Fitting a nanobody to an IrrE-like domain

The site on this IrrE N-terminal-like domain-containing protein from Clostridiaceae posed a problem of mixed chemistry. Its strands and loops placed hydrocarbon side chains, which favor burial, beside charged ones, which need water or a polar partner. The binder, a nanobody, had to accommodate both. No design here was made or assayed; all structures and outcomes were computed.

Target sequence: MFIEEYIQRKVKRLIKKAGTSNPEGIIKTRLKSADFKYVPLCKNINGYYIYISGKKKIIRVNSELKGAEKQFVVLHETGHCILDHRGIILLDRSNSISKLKEEYDADLFAACSFKIYNNINKFNLNNICMPEYIRSLVNKFL

Starting nanobody: QVQLQESGGGLVQAGGSLRLSCAASGSISIIIAMGWYRQAPGKQREFVAISDLFGDFIAGSVKGRFTISRDNAKNTVYLQMNSLEPEDTAVYYCNVAAVRRQYWGQGTQVTVSA

Predicted structure:
């Protein structure tokens, strides 16, 4: 099974159980193990994820983020939690696709979720404003 | 390059107290979190406590007995361990999370005798 298919199944199941594709709605309904907060961080840090245990994770997202970047970062950190990634993972601010496996899988999770929430398809992909690295990742699910 | 200096372990009778400390030095970017994990013989390493920039988190098994504190000016984290029991016997490891890297101490033995 390709990683994209695995991620897509995880995202669809999550959205079905949450009853919403809204990033903050998903956190509120499905991520009871995560202590989630928007916090002031340095401008070059988007957020971070800390695995404490199966019942406790920490998610922090930079409160300065707006729009598509904010949605994507929230979904990226949600991806770490849903994919049961372990350790301490910092998302620095970059415009490139990650080469680290867990970061790449969280990016795919975020892109798939972002696509669904924003109703993106092959016909409207290029008409919706988003950073190019996000567009490239979303395209993998079209 | 980061060095971690752990101290404060040892042998103590049940009901006693110890205070662990871990100081981070060297070429450190931003430290996001500092904490403690422990590993008893034949068991997996388990979470004890962590302090990020915005809060402290303590494992349920030691809540009420252990507290964590952090001195950001000294890049140092402390674990105050009170009411120690034999099941707290383990090697305690300092963990420091910085930008893109985690660092682990060499471990400090804590032994609690009946």
């Amino acid at each position: 099974m390709f990683i994209e298919e695995y991620i897509q199944r995880k995202v669809k199941r999550l959205i079905k159980k949450a009853g919403t594709s809204n990033p903050e709605g998903i956190i509120k309904t499905r991520l009871k193990s995560a202590d989630f907060k928007y916090v002031p961080l340095c401008k070059n840090i988007n957020g971070y994820y800390i695995y404490i245990s199966g019942k406790k994770k920490i998610i922090r997202v930079n409160s300065e983020l707006k729009g598509a970047e904010k949605q994507f970062v929230v979904l990226h950190e949600t991806g770490h939690c849903i994919l049961d990634h372990r350790g301490i993972i910092l998302l620095d601010r970059s415009n490139s696709i990650s080469k680290l496996k867990e970061e790449y899988d969280a990016d795919l999770f975020a892109a798939c979720s972002f696509k669904i929430y924003n109703n993106i398809n092959k016909f409207n992909l290029n008409n919706i404003c988003m950073p190019e690295y996000i567009r490239s990742l979303v395209n993998k699910f079209l | 390059q980061v060095q971690l200096q752990e101290s404060g372990g040892g042998l103590v009778q049940a009901g006693g107290s110890l205070r662990l400390s871990c100081a981070a030095s060297g070429s450190i970017s931003i430290i996001i979190a500092m904490g403690w994990y422990r590993q008893a013989p034949g068991k997996q390493r388990e979470f004890v406590a962590i302090s990020d920039l915005f809060g402290d988190f303590i494992a349920g098994s030691v809540k009420g007995r252990f507290t964590i504190s952090r001195d950001n000016a000294k890049n140092t984290v402390y674990l105050q361990m009170n009411s120690l029991e034999p099941e707290d016997t383990a090697v305690y490891y300092c963990n420091v999370a910085a930008v893109r890297r985690q660092y682990w101490g060499q471990g400090t033995q804590v032994t609690v005798s009946a």

Numbering ran sequentially along each chain, without an antibody scheme. Initially, binder I32 in CDR1 lay against target Y48 and L90, CDR2 reached across the strands, and CDR3 met target I88, L90 and D92. Each candidate was built from and compared with the working design, the best so far.

The first candidate, with I32F in CDR1 and F54A in CDR2, was predicted to engage the target more strongly than the starting design. Binder F32 kept the contacts with target Y48 and L90, offering them a broader, aromatic face. A54 gave up target V39, P40 and L41 and settled against R60. Nearby, binder L53 gained a backbone hydrogen bond to target Y48, and binder I50 met the target's own I50. Removing a ring may have let CDR2 reseat, though neither edit was isolated. Both entered the working design.

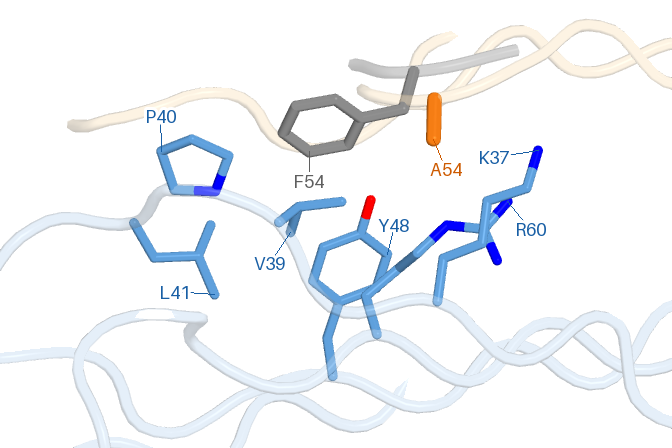
F54A near target V39, P40, L41 and R60, with the old side chain gray, the new one orange and target residues blue. Each close-up shows one of several predicted models, with close polar atoms joined by dashes; only those that persist from model to model count as bonds in the text.

Next came F57D in CDR2 and Q102A in CDR3. All told, this candidate was predicted to bind about as well as the working design. Binder F57 had covered target D35, I52, K56 and I58; aspartate retained only K56, but formed a salt bridge with it, perhaps offsetting the lost packing. A102 touched target I88 as glutamine had. The edits were not kept.

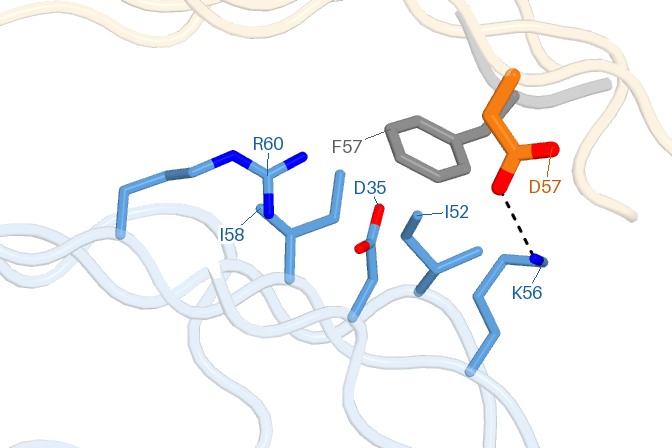
F57D among target D35, I52, K56 and I58.

With I50N in CDR2 and V99I in CDR3, the modelled binder was likely looser than the working design. Binder residue 50 shifted from target I50 to I52, bringing an amide against hydrocarbon that could not satisfy its hydrogen bonds. I99 merely preserved valine's contacts with target I45 and L90. Either edit could have been responsible, and both were dropped.

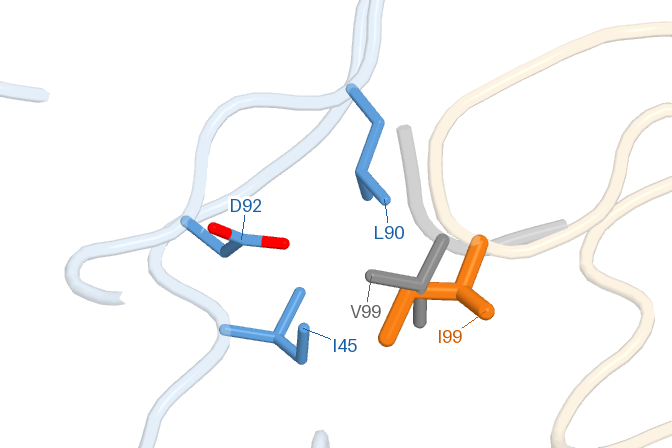
V99I beside target I45, L90 and D92.

The candidate with D52N and F57Y, both in CDR2, was expected to bind far less avidly. Binder D52 had hydrogen-bonded to target Y48 and formed a salt bridge with R60, which neutral asparagine could not reproduce. Tyrosine added a hydroxyl to the ring that had covered target I52 and I58. The candidate could not be placed reliably on the target, so its new contacts were unknown, and it was discarded.

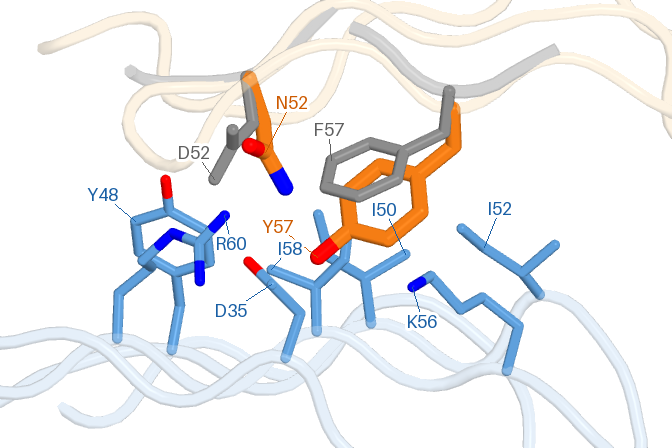
F57Y and D52N laid onto the earlier design's pose, near target Y48, I52, I58 and R60.

Checked computationally, G55Y in CDR2 with V99W and R100K in CDR3 looked like a downgrade. Binder G55 had lacked a steady partner, and tyrosine only grazed target D35 and R60. W99 added target D92 to I45 and L90, while K100 preserved arginine's salt bridge to D92. Binder I30 lost target C42. The large rings apparently bought little useful packing, and none of the edits was retained.

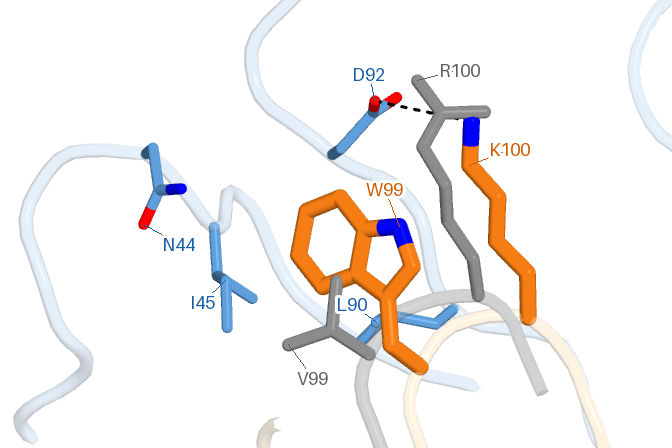
V99W and R100K near target I45, L90 and D92.

When A97L, R101G and Q102N went into CDR3, predicted affinity rose. Binder A97 had reached only target I88; leucine spanned Y48, I88 and L90, plausibly filling space between these hydrophobic side chains. G101 brushed target L90 where arginine had made no steady contact, and N102 stayed on I88. Framework Y37 gained target I88, and binder L53 traded its backbone hydrogen bond for packing on target V39. Binder V99 lost target L90 and binder R100 lost its salt bridge, which thus appeared dispensable. All three edits were carried forward.

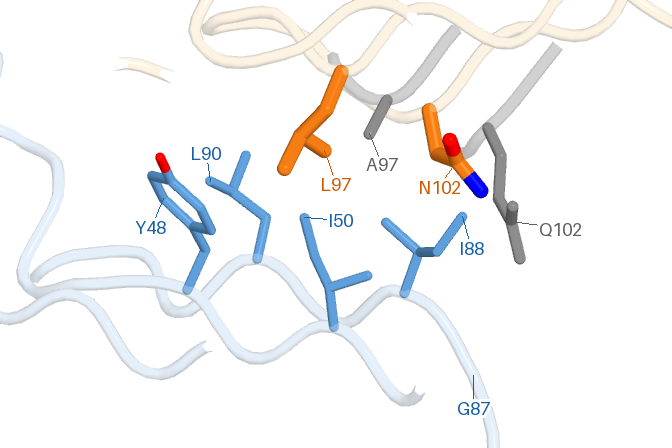
A97L and Q102N near target Y48, I88 and L90.

A candidate combining I50W and F57Y in CDR2 with G101P in CDR3 engaged the target far less strongly in the model. Binder W50 reached target I88 as well as I50. Y57 gained hydrogen bonds to target D35 and R60 but left I52, and P101 lost glycine's light touch on L90. Binder F32 gained target C42 but lost Y48, while binder L53 and N102 lost their packing. Added bulk or a stiffer loop may have disturbed the fit more than the hydrogen bonds could repay. The working design stood.

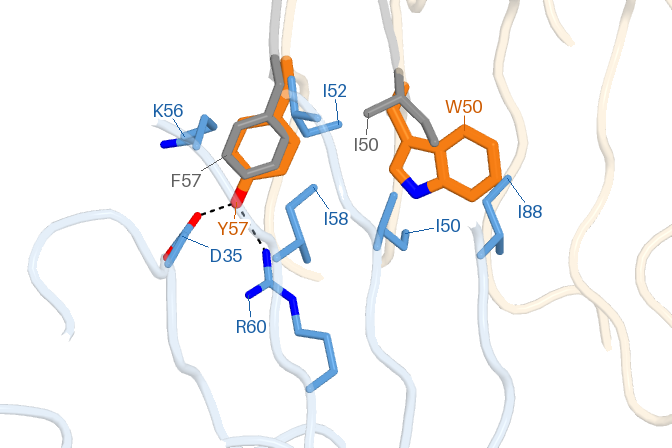
F57Y and I50W among target D35, I50, I52, R60 and I88.

I50F and L53F followed, both in CDR2. Overall, predicted binding was much weaker. Binder F50 added target I58 to its contact with I50, but F53 gave up leucine's hold on V39 and only skimmed P40. Both edits preserved hydrophobicity, suggesting that a rigid ring was the wrong shape at one or both positions. Neither was kept.

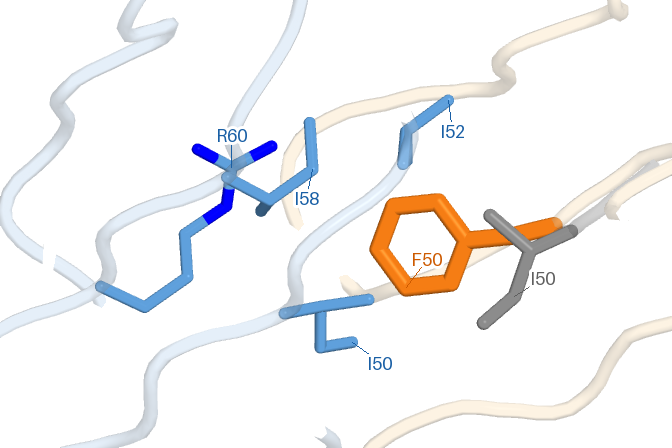
I50F beside target I50, I52 and I58.

With D52N and L53N in CDR2, the binder was likely far looser, by computation, and had no dependable docking position. The edits removed the charge that had paired with target R60 and made the side chain on target V39 polar. The recurrence of this result with D52N cast suspicion on the lost charge. The candidate was set aside.

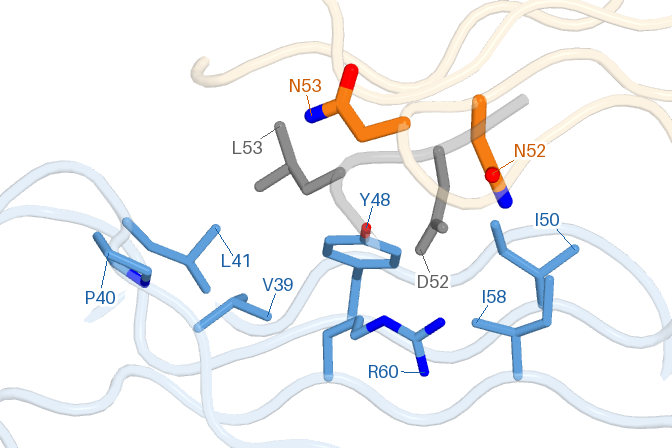
D52N and L53N near target V39, Y48 and R60.

The candidate bearing A33S in CDR1 and L97V in CDR3 was expected to bind less avidly. Binder S33 grazed target I50 just as alanine had. V97 retained target I88 and L90 but no longer reached Y48, and framework Y37 lost I88. The shorter side chain at 97 seemed the likelier cause, although it was not tested alone. Both edits were dropped.

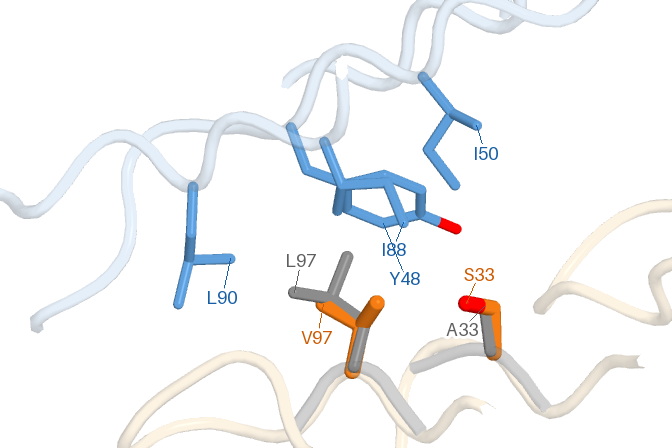
L97V and A33S near target Y48, I50, I88 and L90.

Examined in silico, D52S and F57L in CDR2 looked like a large downgrade, with no trustworthy arrangement of the complex. Serine lacked the charge and reach of binder D52, the partner of target Y48 and R60. Leucine removed the ring from target D35, I52 and I58. Since an earlier candidate had tolerated losing that ring, the aspartate was the stronger suspect. The working design was unchanged.

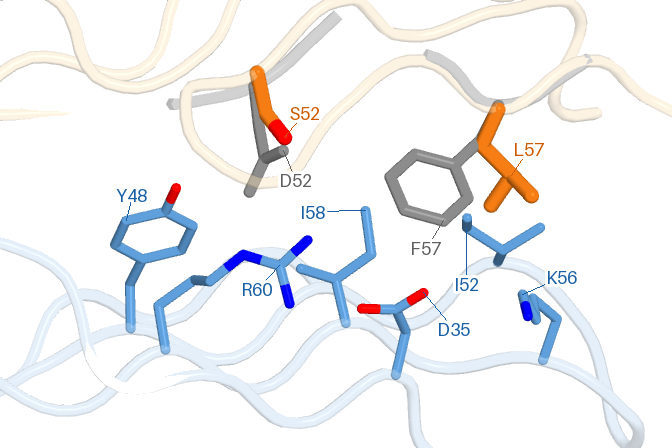
F57L and D52S laid onto the earlier design's pose, near target D35, Y48, I58 and R60.

When I30V and F32V were put into CDR1 and D52M into CDR2, predicted affinity fell steeply, and the binder's placement became uncertain. Binder I30 had rested on target C42, and binder F32 on L41, I45, Y48 and L90, a spread that valine could hardly cover. Methionine offered no charge to target R60. The losses could not be separated, and the candidate was rejected.

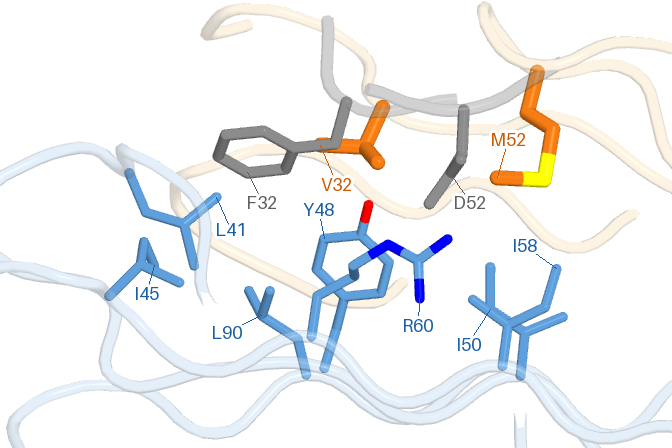
F32V and D52M near target L41, Y48, R60 and L90.

The candidate with L53Q in CDR2 and G101E in CDR3 was computed to engage the target much less strongly. Binder Q53 exchanged packing on target V39 for glancing contacts with V39, P40, L41 and Y48, a largely nonpolar setting for an amide. E101 lost the slight contact with target L90 and found no steady partner. Binder F32 gained target C42, apparently too little compensation. Neither edit was adopted.

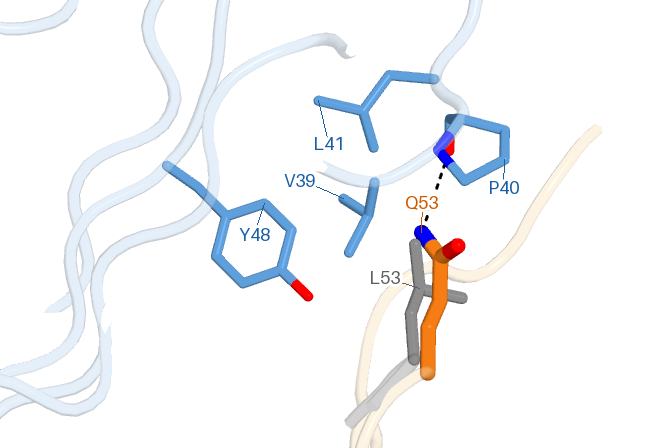
L53Q beside target V39, P40, L41 and Y48.

Then came I50T in CDR2 and V99Y in CDR3. On balance, the candidate was predicted to bind about the same. Binder T50 left target I50 and only brushed I58, whereas Y99 added C42 to valine's contact with I45. A loss may have cancelled a gain, or neither mattered much. The working design stayed as it was.

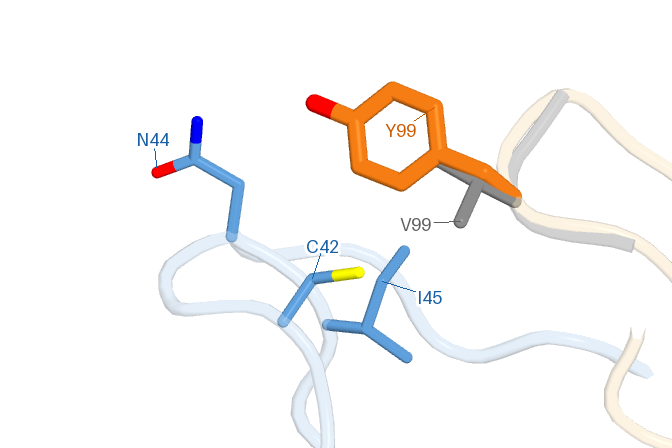
V99Y beside target C42, N44 and I45.

With I30S in CDR1 and V99S in CDR3, the modelled binder was likely tighter than the working design. Binder residue 30 eased from packing on target C42 to a faint touch, while S99 remained against I45. Small polar side chains may have suited these positions beside the target's loop, but the contacts did not explain the gain. Both edits joined the working design.

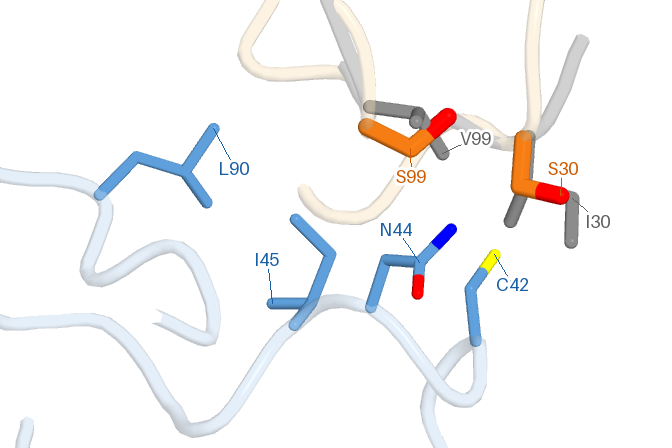
V99S and I30S near target C42, N44 and I45.

The candidate with F57M in CDR2 and L97R in CDR3 was expected to bind far less avidly. Binder M57 kept target I52, K56 and I58, losing only D35. Binder L97 had by then spanned target Y48, I50, I88 and L90; arginine retained only I50. Binder F32 lost target L41 and L90, and framework Y37 lost I88, although binder L53 regained its backbone hydrogen bond and binder A54 met target R60. Placing a charge in the hydrophobic cluster probably did most of the harm. Neither edit was kept.

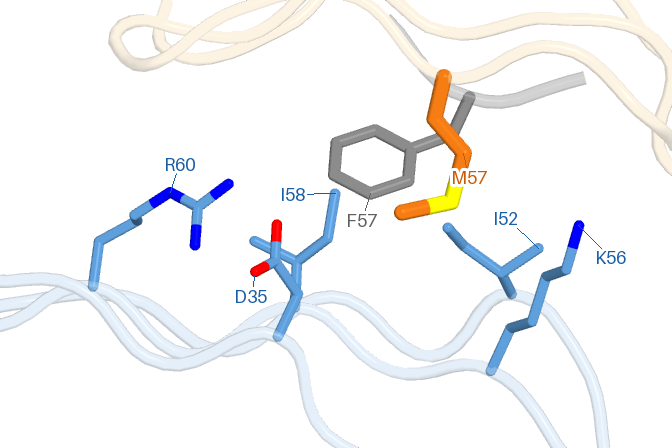
F57M among target D35, I52, K56 and I58.

The best design overall carried I30S, I32F, F54A, A97L, V99S, R101G and Q102N. It was predicted to bind far better than the starting nanobody, through a confidently modelled interface.

Final nanobody: QVQLQESGGGLVQAGGSLRLSCAASGSISSIFAMGWYRQAPGKQREFVAISDLAGDFIAGSVKGRFTISRDNAKNTVYLQMNSLEPEDTAVYYCNVLASRGNYWGQGTQVTVSA

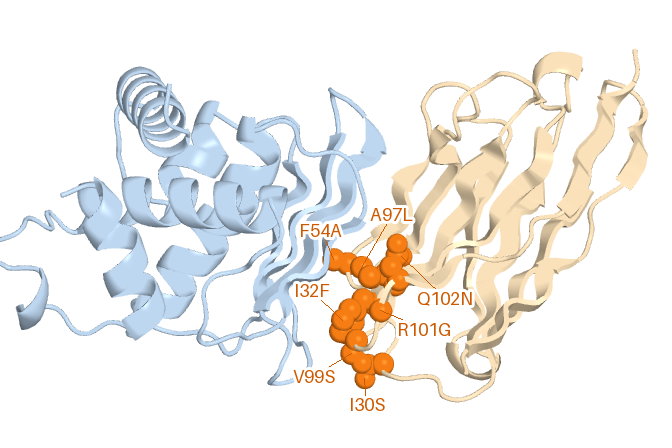
The final complex, with the target pale blue, the binder pale orange and side chains that differ from the start as orange spheres.

The predictions favored hydrophobic coverage around target Y48 with a charged anchor beside it, though every inference rested on combined edits. Binder F32 spread an aromatic ring over target L41, C42, I45, Y48 and L90. Binder L97 bridged target Y48, I50, I88 and L90, with binder Y37, N102 and W104 also lining I88; candidates with a shorter or charged residue at 97 fared worse. Binder D52 paired with target Y48 and R60, and every candidate that replaced it with a neutral residue lost its reliable placement.

Around this core, the predictions favored leucine at binder 53 against target V39, over a ring or an amide. At binder 50, isoleucine served and threonine was tolerated, whereas candidates with aromatics or asparagine declined. Binder F57 covered target D35, I52, K56 and I58, and only aspartate, pairing with K56, replaced it without an overall loss. Small residues suited binder 30, 54, 99 and 101. The changes to avoid were neutralizing the anchor, putting charge into the hydrophobic cluster, and adding bulk merely to reach more of the target.